# Designing a minibinder against beta-hydroxyacyl-ACP dehydratase

The target is beta-hydroxyacyl-ACP dehydratase from Dysosmobacter sp.

Target sequence: MLLIDEVNELIPGQRITATFWVDPAREIFKGHCPGAPVLPGVYTMEATAQATDLVLMTKPAYADKVPLFLGINNVKFRKKILPGDTLEIHAELLSERAKKAIATCKCAVYTAGDLAAETGVTIAMR

Starting binder: SEEKKEEKIEKIAFILQLLLAIELLDGLQEVIKKHLSDPEIAELVSEIFDKKKKRYKKMIKELMSQ

Co-folded model of the target and the binder:
Amino acid sequence: MLLIDEVNELIPGQRITATFWVDPAREIFKGHCPGAPVLPGVYTMEATAQATDLVLMTKPAYADKVPLFLGINNVKFRKKILPGDTLEIHAELLSERAKKAIATCKCAVYTAGDLAAETGVTIAMR
Amino acid sequence: SEEKKEEKIEKIAFILQLLLAIELLDGLQEVIKKHLSDPEIAELVSEIFDKKKKRYKKMIKELMSQ
């Protein structure tokens, strides 16, 4: 399920700025939203993983590699994300274990200029 | 044996990962075509993704023939 709507900047293998519009019409909000509808954090994390994949897949050293998701760490949700919000997603290569082709990106998610989430995404390039 | 069962499960999981990666590359390629203003970077990424999709499809074919 593709979440990224725009790629505002991409420096291959280094960093990305992307946009995820939390469209109220998305299937995640259809049929059932008791109380206050909030974007489940798993979708925010999936969006950061998609941004991370773009950073790593465009790195020349990984041209013939396949991204395998290993994990997300240090997750902090700082602000509720609501239908209609626009997320600015930043992912930047933080570290690599070059012999094992394991890389970690630091990710930050903003809405309306406020930091809404932070995480580290670790991918094995197989 | 138990190791052979583990190898089959890992192979099936890897094939599923390759299929999902191809779907993601298709979607991201469309986003980049429409929404990345640097034509040189957009062309580079498109070429990378085309090559990766070809590679992934070849890997799936090889794994399924084992």

All structures and effects described here are computed predictions, and none has been checked by experiment.

## Helix 2 and the target loop around Ala63

E10V with K52Y probably binds more loosely than the starting design, by prediction. Binder Lys52 originally lies against target Met57 and hydrogen-bonds to the backbone of target Tyr62, Ala63 and Lys65, while binder Glu10 has no stable contact. A rigid ring may fit that loop poorly, but the mutant gives no reliable pose to check.

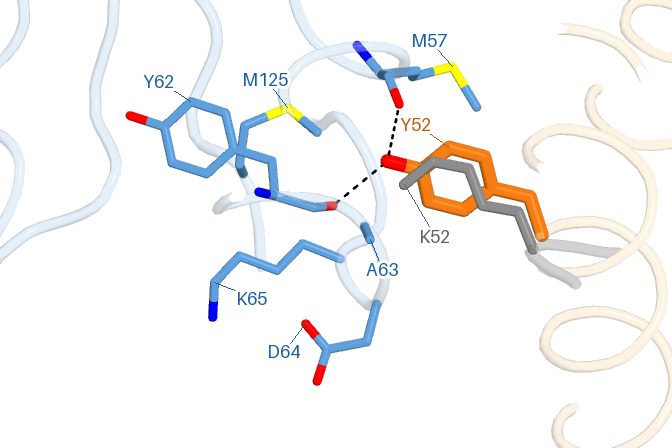
K52Y near target Met57 and Tyr62 to Lys65, with the old side chain gray, the new one orange and target residues blue. These views use one predicted model apiece and draw its polar contacts as dashes; the text goes by what most predictions agree on, which may be fewer bonds.

With Q17P and F49Y, predicted engagement of the target wanes. Binder Gln17 only grazes target Leu68, whereas binder Phe49 rests on target Leu54 and Met57. The mutant cannot be placed confidently. Proline could disrupt helix 1, or the added hydroxyl could be unwelcome on a greasy patch.

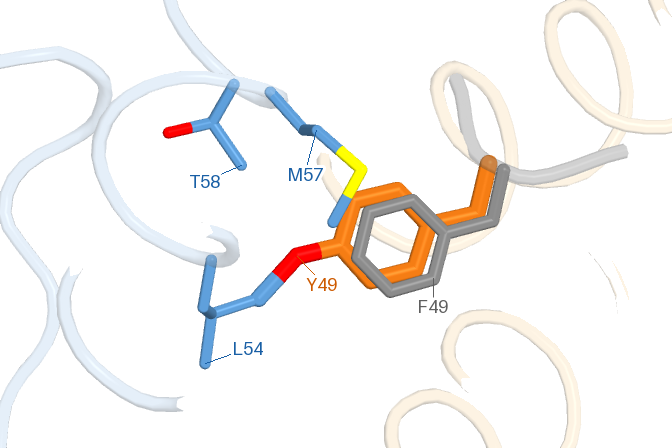
F49Y beside target Leu54, Met57 and Thr58.

The H35T, I48H, K52M mutant seemingly has higher affinity in the model, and becomes the best design so far. Binder Thr35 keeps the contact with target Glu6 and adds a hydrogen bond to the target's Val7 backbone. Binder His48 still touches target Thr58, but also reaches Ala63 and bonds to the backbone of Met57. Binder Met52 trades lysine's hydrogen bonds for packing on target Met57 and Ala63. The new backbone bonds plausibly help, though no mutation can be credited alone.

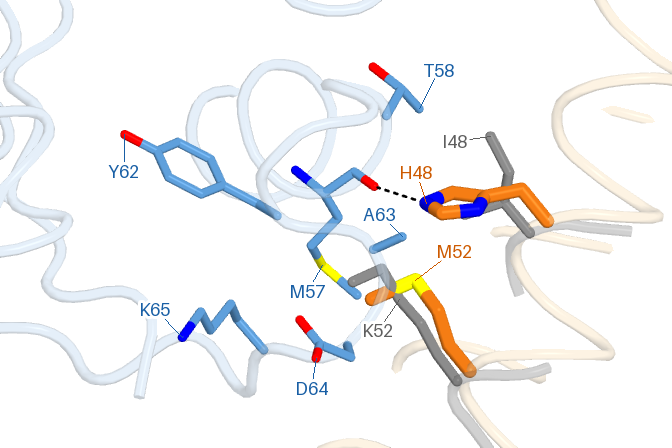
K52M and I48H with target Met57, Thr58 and Tyr62 to Lys65.

F14W with M52K is predicted to be indistinguishable from the best design so far, and is not kept. Binder Trp14 touches target Val66 as well as Arg126, while binder Leu18 loses Val66. The restored Lys52 regains its bonds to the target loop. Unless the mutations offset each other, lysine and methionine serve about equally here.

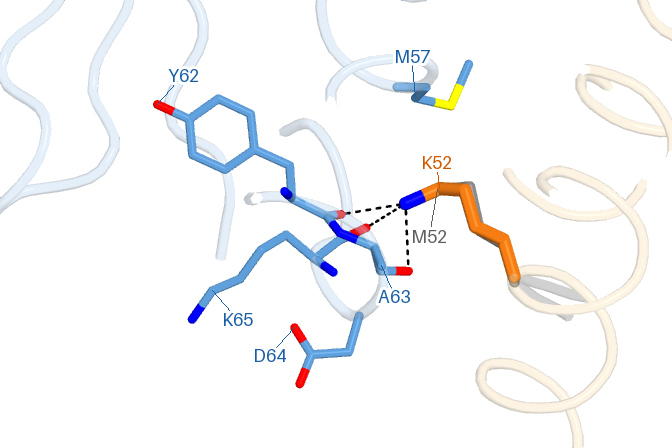
M52K next to target Met57 and Tyr62 to Lys65.

## The hydrophobic patch around target Leu54 and Met57

With A21H and L28F, modelled engagement intensifies greatly, and both mutations carry forward. Binder Ala21 has no lasting contact, but histidine reaches target Met57 and Pro67. Binder Phe28 keeps leucine's partners, target Leu2 and Leu54, and adds Gln50 and Met57. Both larger side chains appear to fill unused space, even though binder Leu24 loses target Gln50.

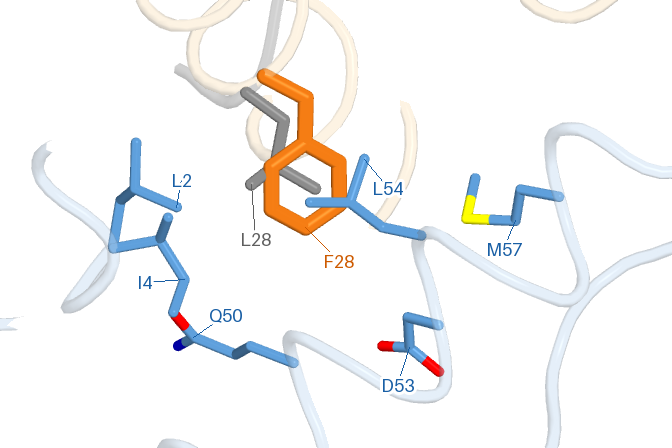
L28F among target Leu2, Gln50, Leu54 and Met57.

For H21F with M52A, computed affinity is lower than that of the best design so far. Binder Phe21 keeps target Pro67 but exchanges Met57 for Val66. Binder Ala52 only brushes the target loop and no longer reaches Met57. Uncovering that target methionine from both sides may explain the drop.

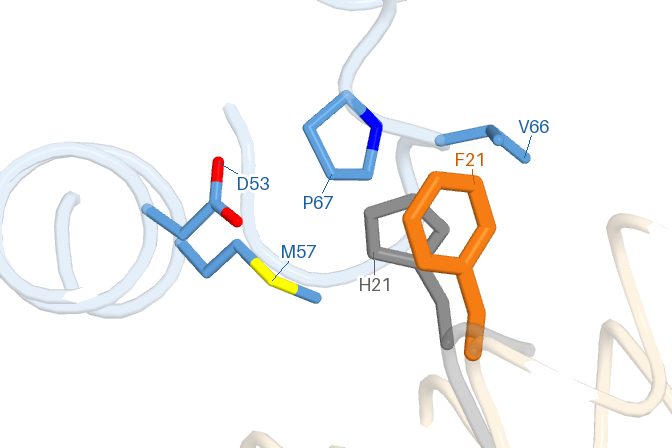
H21F with target Asp53, Met57, Val66 and Pro67.

F28L with T35V comes out as probably much looser in the prediction. No dependable pose emerges. The binder gives up its broad ring at 28 and the hydroxyl at 35 that can bond to target Val7. Earlier designs dock with Leu28, so the smaller side chain alone may not account for this.

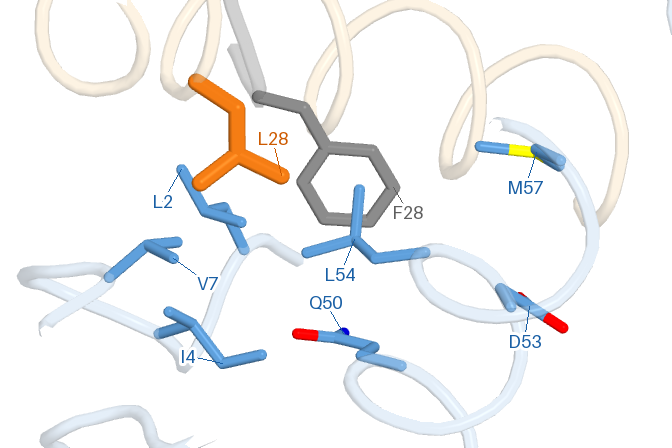
F28L near target Leu2, Gln50, Leu54 and Met57.

Predicted engagement by the F49M, R55H mutant falls sharply. Binder Phe49 covers target Leu54, Met57 and Thr58, a patch that methionine hardly reaches, and binder His21 also loses Met57. Binder His55 keeps the contact with target Asp64 and adds a backbone hydrogen bond, making the lost aromatic packing the likelier cause.

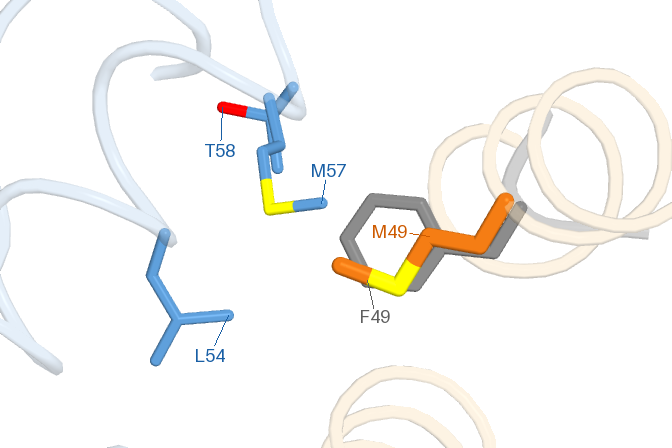
F49M beside target Leu54, Met57 and Thr58.

The F14Y, L25E, R55Q mutant appears to have far lower modelled affinity. Binder positions 14 and 55 nearly let go of target Val66 and Asp64, respectively, and binder His21 leaves target Met57. Binder Glu25 still touches Met57 as leucine does, but a charge against this hydrophobic target residue is probably costly.

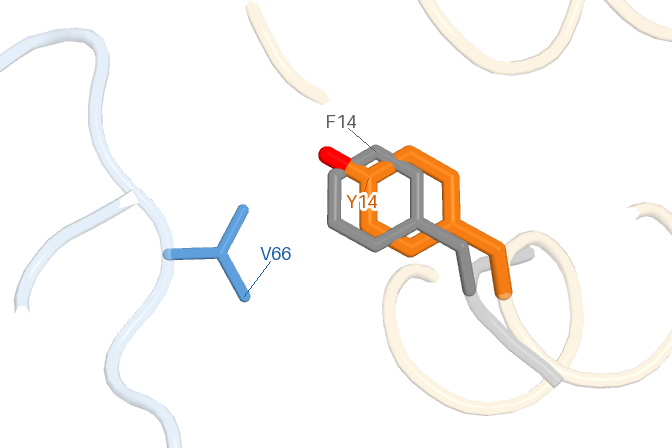
F14Y next to target Val66.

F49I with Y56F is expected to bind more loosely. Binder Ile49 retains only a glancing contact with target Met57. Binder Phe56 stays on target Val66 but lacks the hydroxyl that bonds to the target's Lys65 backbone. Either loss could matter, and again a nonaromatic residue at 49 covers less of the patch.

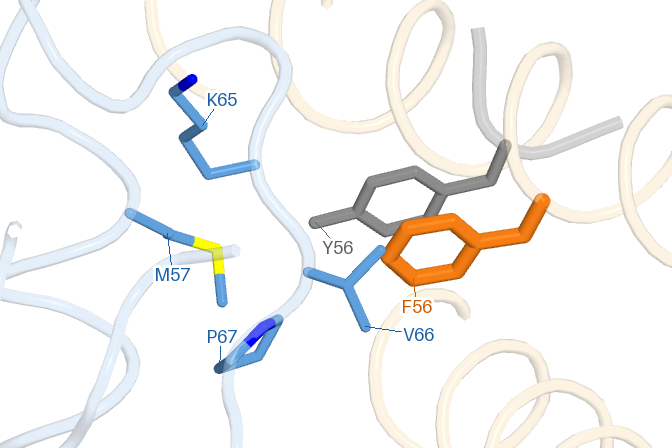
Y56F with target Met57, Lys65, Val66 and Pro67.

With L18F and H48F, computed engagement wanes steeply. Binder Phe18 meets target Val66 just as leucine does. Binder Phe48 rests on target Thr58, without histidine's contact to Ala63 or its bond to the Met57 backbone, which suggests that this site wants a polar ring. Binder Phe14, His21 and Val45 also lose contacts, so the cause may be spread out.

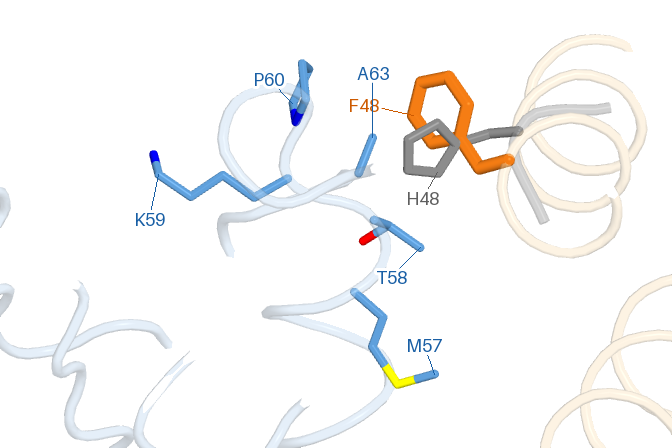
H48F near target Met57 to Pro60 and Ala63.

For F28D with R55Y, predicted affinity is far lower. The mutant has no trustworthy pose. Aspartate would put a short, charged side chain where binder Phe28 covers target Leu2 and Leu54, close to the target's acidic Asp53. That looks unfavorable, although replacing binder Arg55 beside target Asp64 may contribute.

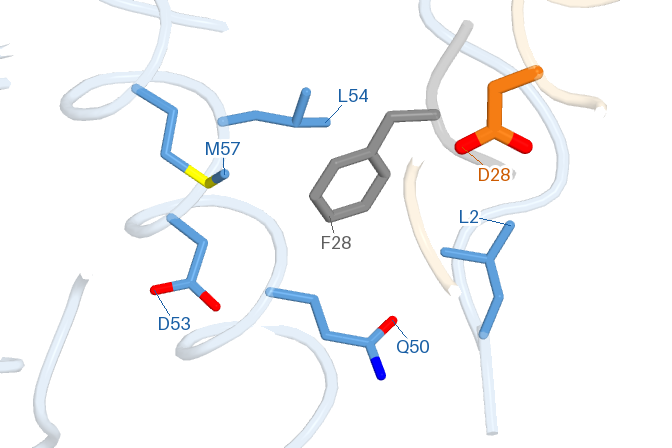
F28D overlaid on the earlier design's pose, with target Leu2, Asp53, Leu54 and Met57.

## Helix 1 beside target Asp53 and Pro67

H21Y with I41K is predicted to bind more tightly, and this mutant becomes the best design so far. Binder Tyr21 preserves the packing on target Met57 and Pro67 and adds a hydrogen bond to Asp53, plausibly through its longer reach. Binder Lys41 swaps isoleucine's contact with target Pro12 for a bond to the target's Leu10 backbone. Binder Gln17 also gains a bond to the backbone of target Pro67, so several polar contacts may share the credit.

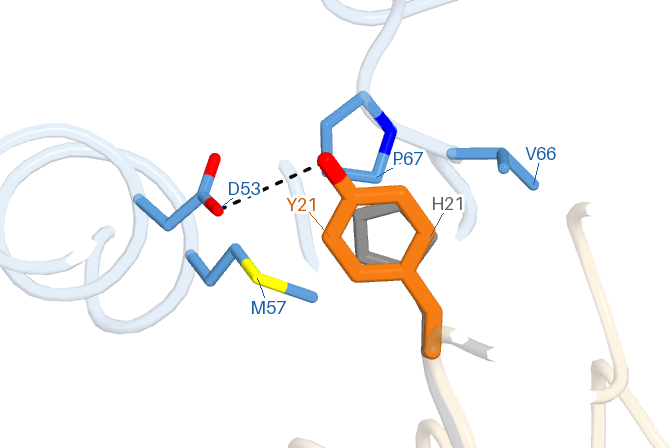
H21Y among target Asp53, Met57, Val66 and Pro67.

With Y21W and K41T, modelled engagement stays about the same, and neither is adopted. Binder Trp21 covers the same target residues but bonds to the Pro67 backbone instead of Asp53, while binder Gln17 loses its own bond there. Binder Thr41 touches target Pro12 in place of the bond to Leu10. These look like roughly even trades.

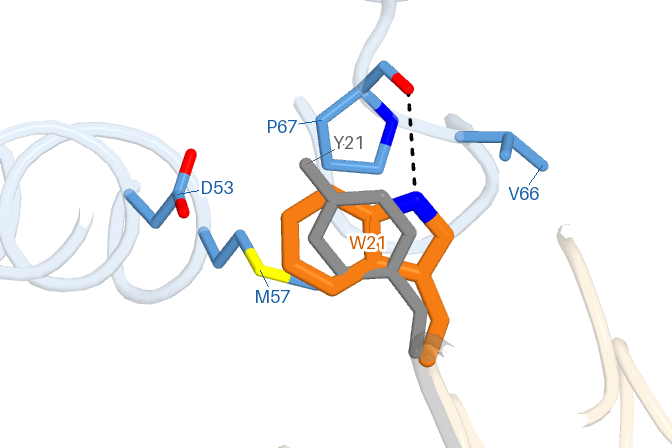
Y21W with target Asp53, Met57, Val66 and Pro67.

The Q17I, S65A mutant seemingly has unchanged computed affinity, so the best design so far stands. Binder Ile17 replaces the hydrogen bond to target Pro67 with packing on Leu68, suggesting that this bond is replaceable. Binder position 65 makes no persistent contact in either form.

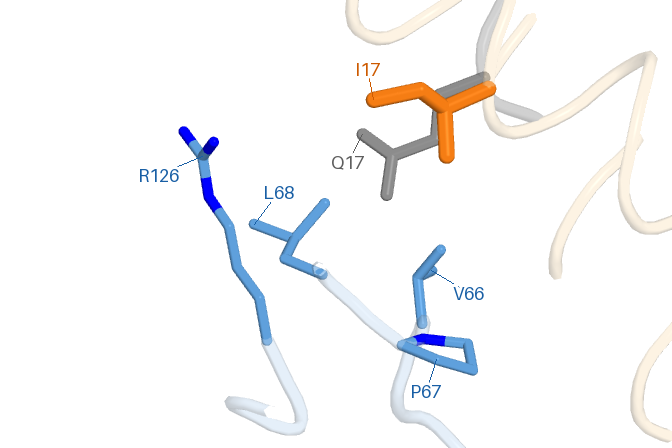
Q17I near target Val66, Pro67, Leu68 and Arg126.

## Helix 1 from target Val66 to the N-terminal strand

L18D with G27Y is probably much looser, according to the prediction. Binder Asp18 abandons target Val66 for a salt bridge with Arg126. Binder Tyr27 packs against target Leu2 and Ile4 and bonds to the latter's backbone, where glycine scarcely makes contact. However, binder Phe14 loses target Val66, binder Gln17 loses its hydrogen bond, and binder Tyr21 stops packing on target Asp53. The gains apparently cannot repay these losses.

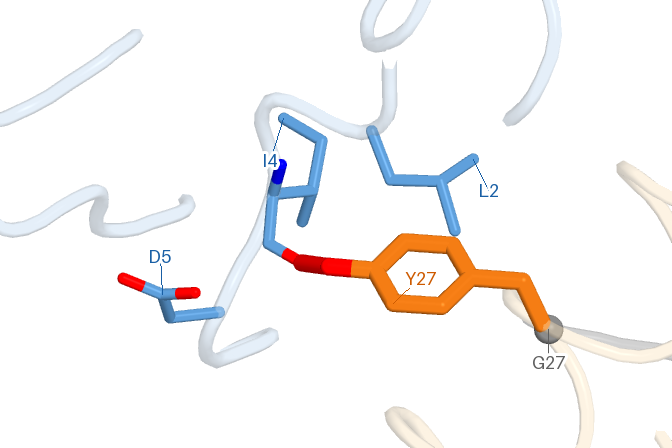
G27Y beside target Leu2, Ile4 and Asp5.

With L24Y, V31F and T35Q, predicted engagement drops greatly. Beforehand, binder Leu24 sits on target Leu2, binder Val31 on target Asp5 and Glu6, and binder Thr35 on target Glu6 and Val7. Three larger side chains may crowd this stretch, but without a credible pose the contacts cannot settle the cause.

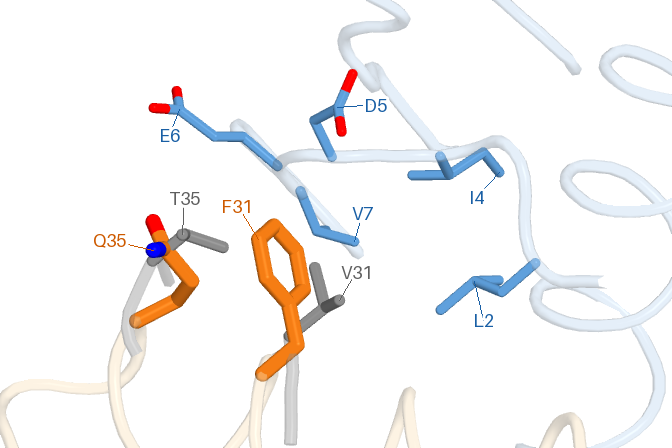
V31F and T35Q along target Leu2 and Ile4 to Val7.

## What this target wants from a binder

The best design overall carries A21Y, L28F, H35T, I41K, I48H and K52M, and is predicted to bind far better than the start.

Final binder: SEEKKEEKIEKIAFILQLLLYIELLDGFQEVIKKTLSDPEKAELVSEHFDKMKKRYKKMIKELMSQ

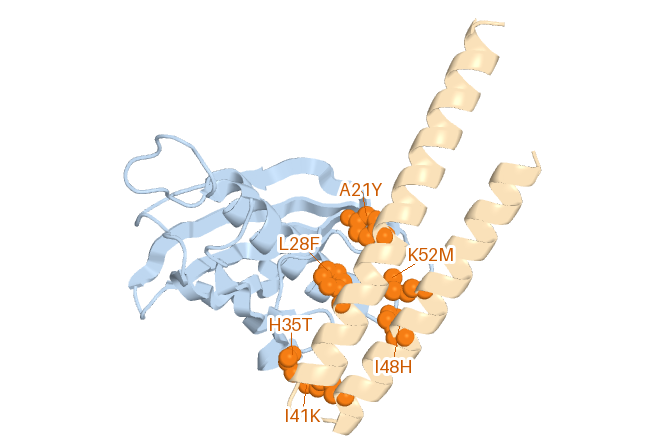
The whole final complex, with the target pale blue, the binder pale orange and side chains that differ from the start as orange spheres.

The predictions favor broad hydrophobic coverage of target Leu54 and Met57, with phenylalanine at binder positions 28 and 49 and leucine at 25. Binder position 21 does best with a large ring that can also hydrogen-bond, either tyrosine or tryptophan. Position 52 suits a long, flexible methionine or lysine.

Around that center, they favor side chains that bond to the target backbone: binder Thr35 to target Val7, binder His48 to target Met57 and binder Tyr56 to target Lys65. Binder Phe14 and Leu18 cover target Val66, while binder positions 17 and 41 look more tolerant.

They disfavor acidic residues at binder positions 18, 25 and 28, smaller side chains at 28 and 49, and added bulk at 24, 31 and 35 together. Because every mutant combines mutations, these preferences for individual positions remain inferences.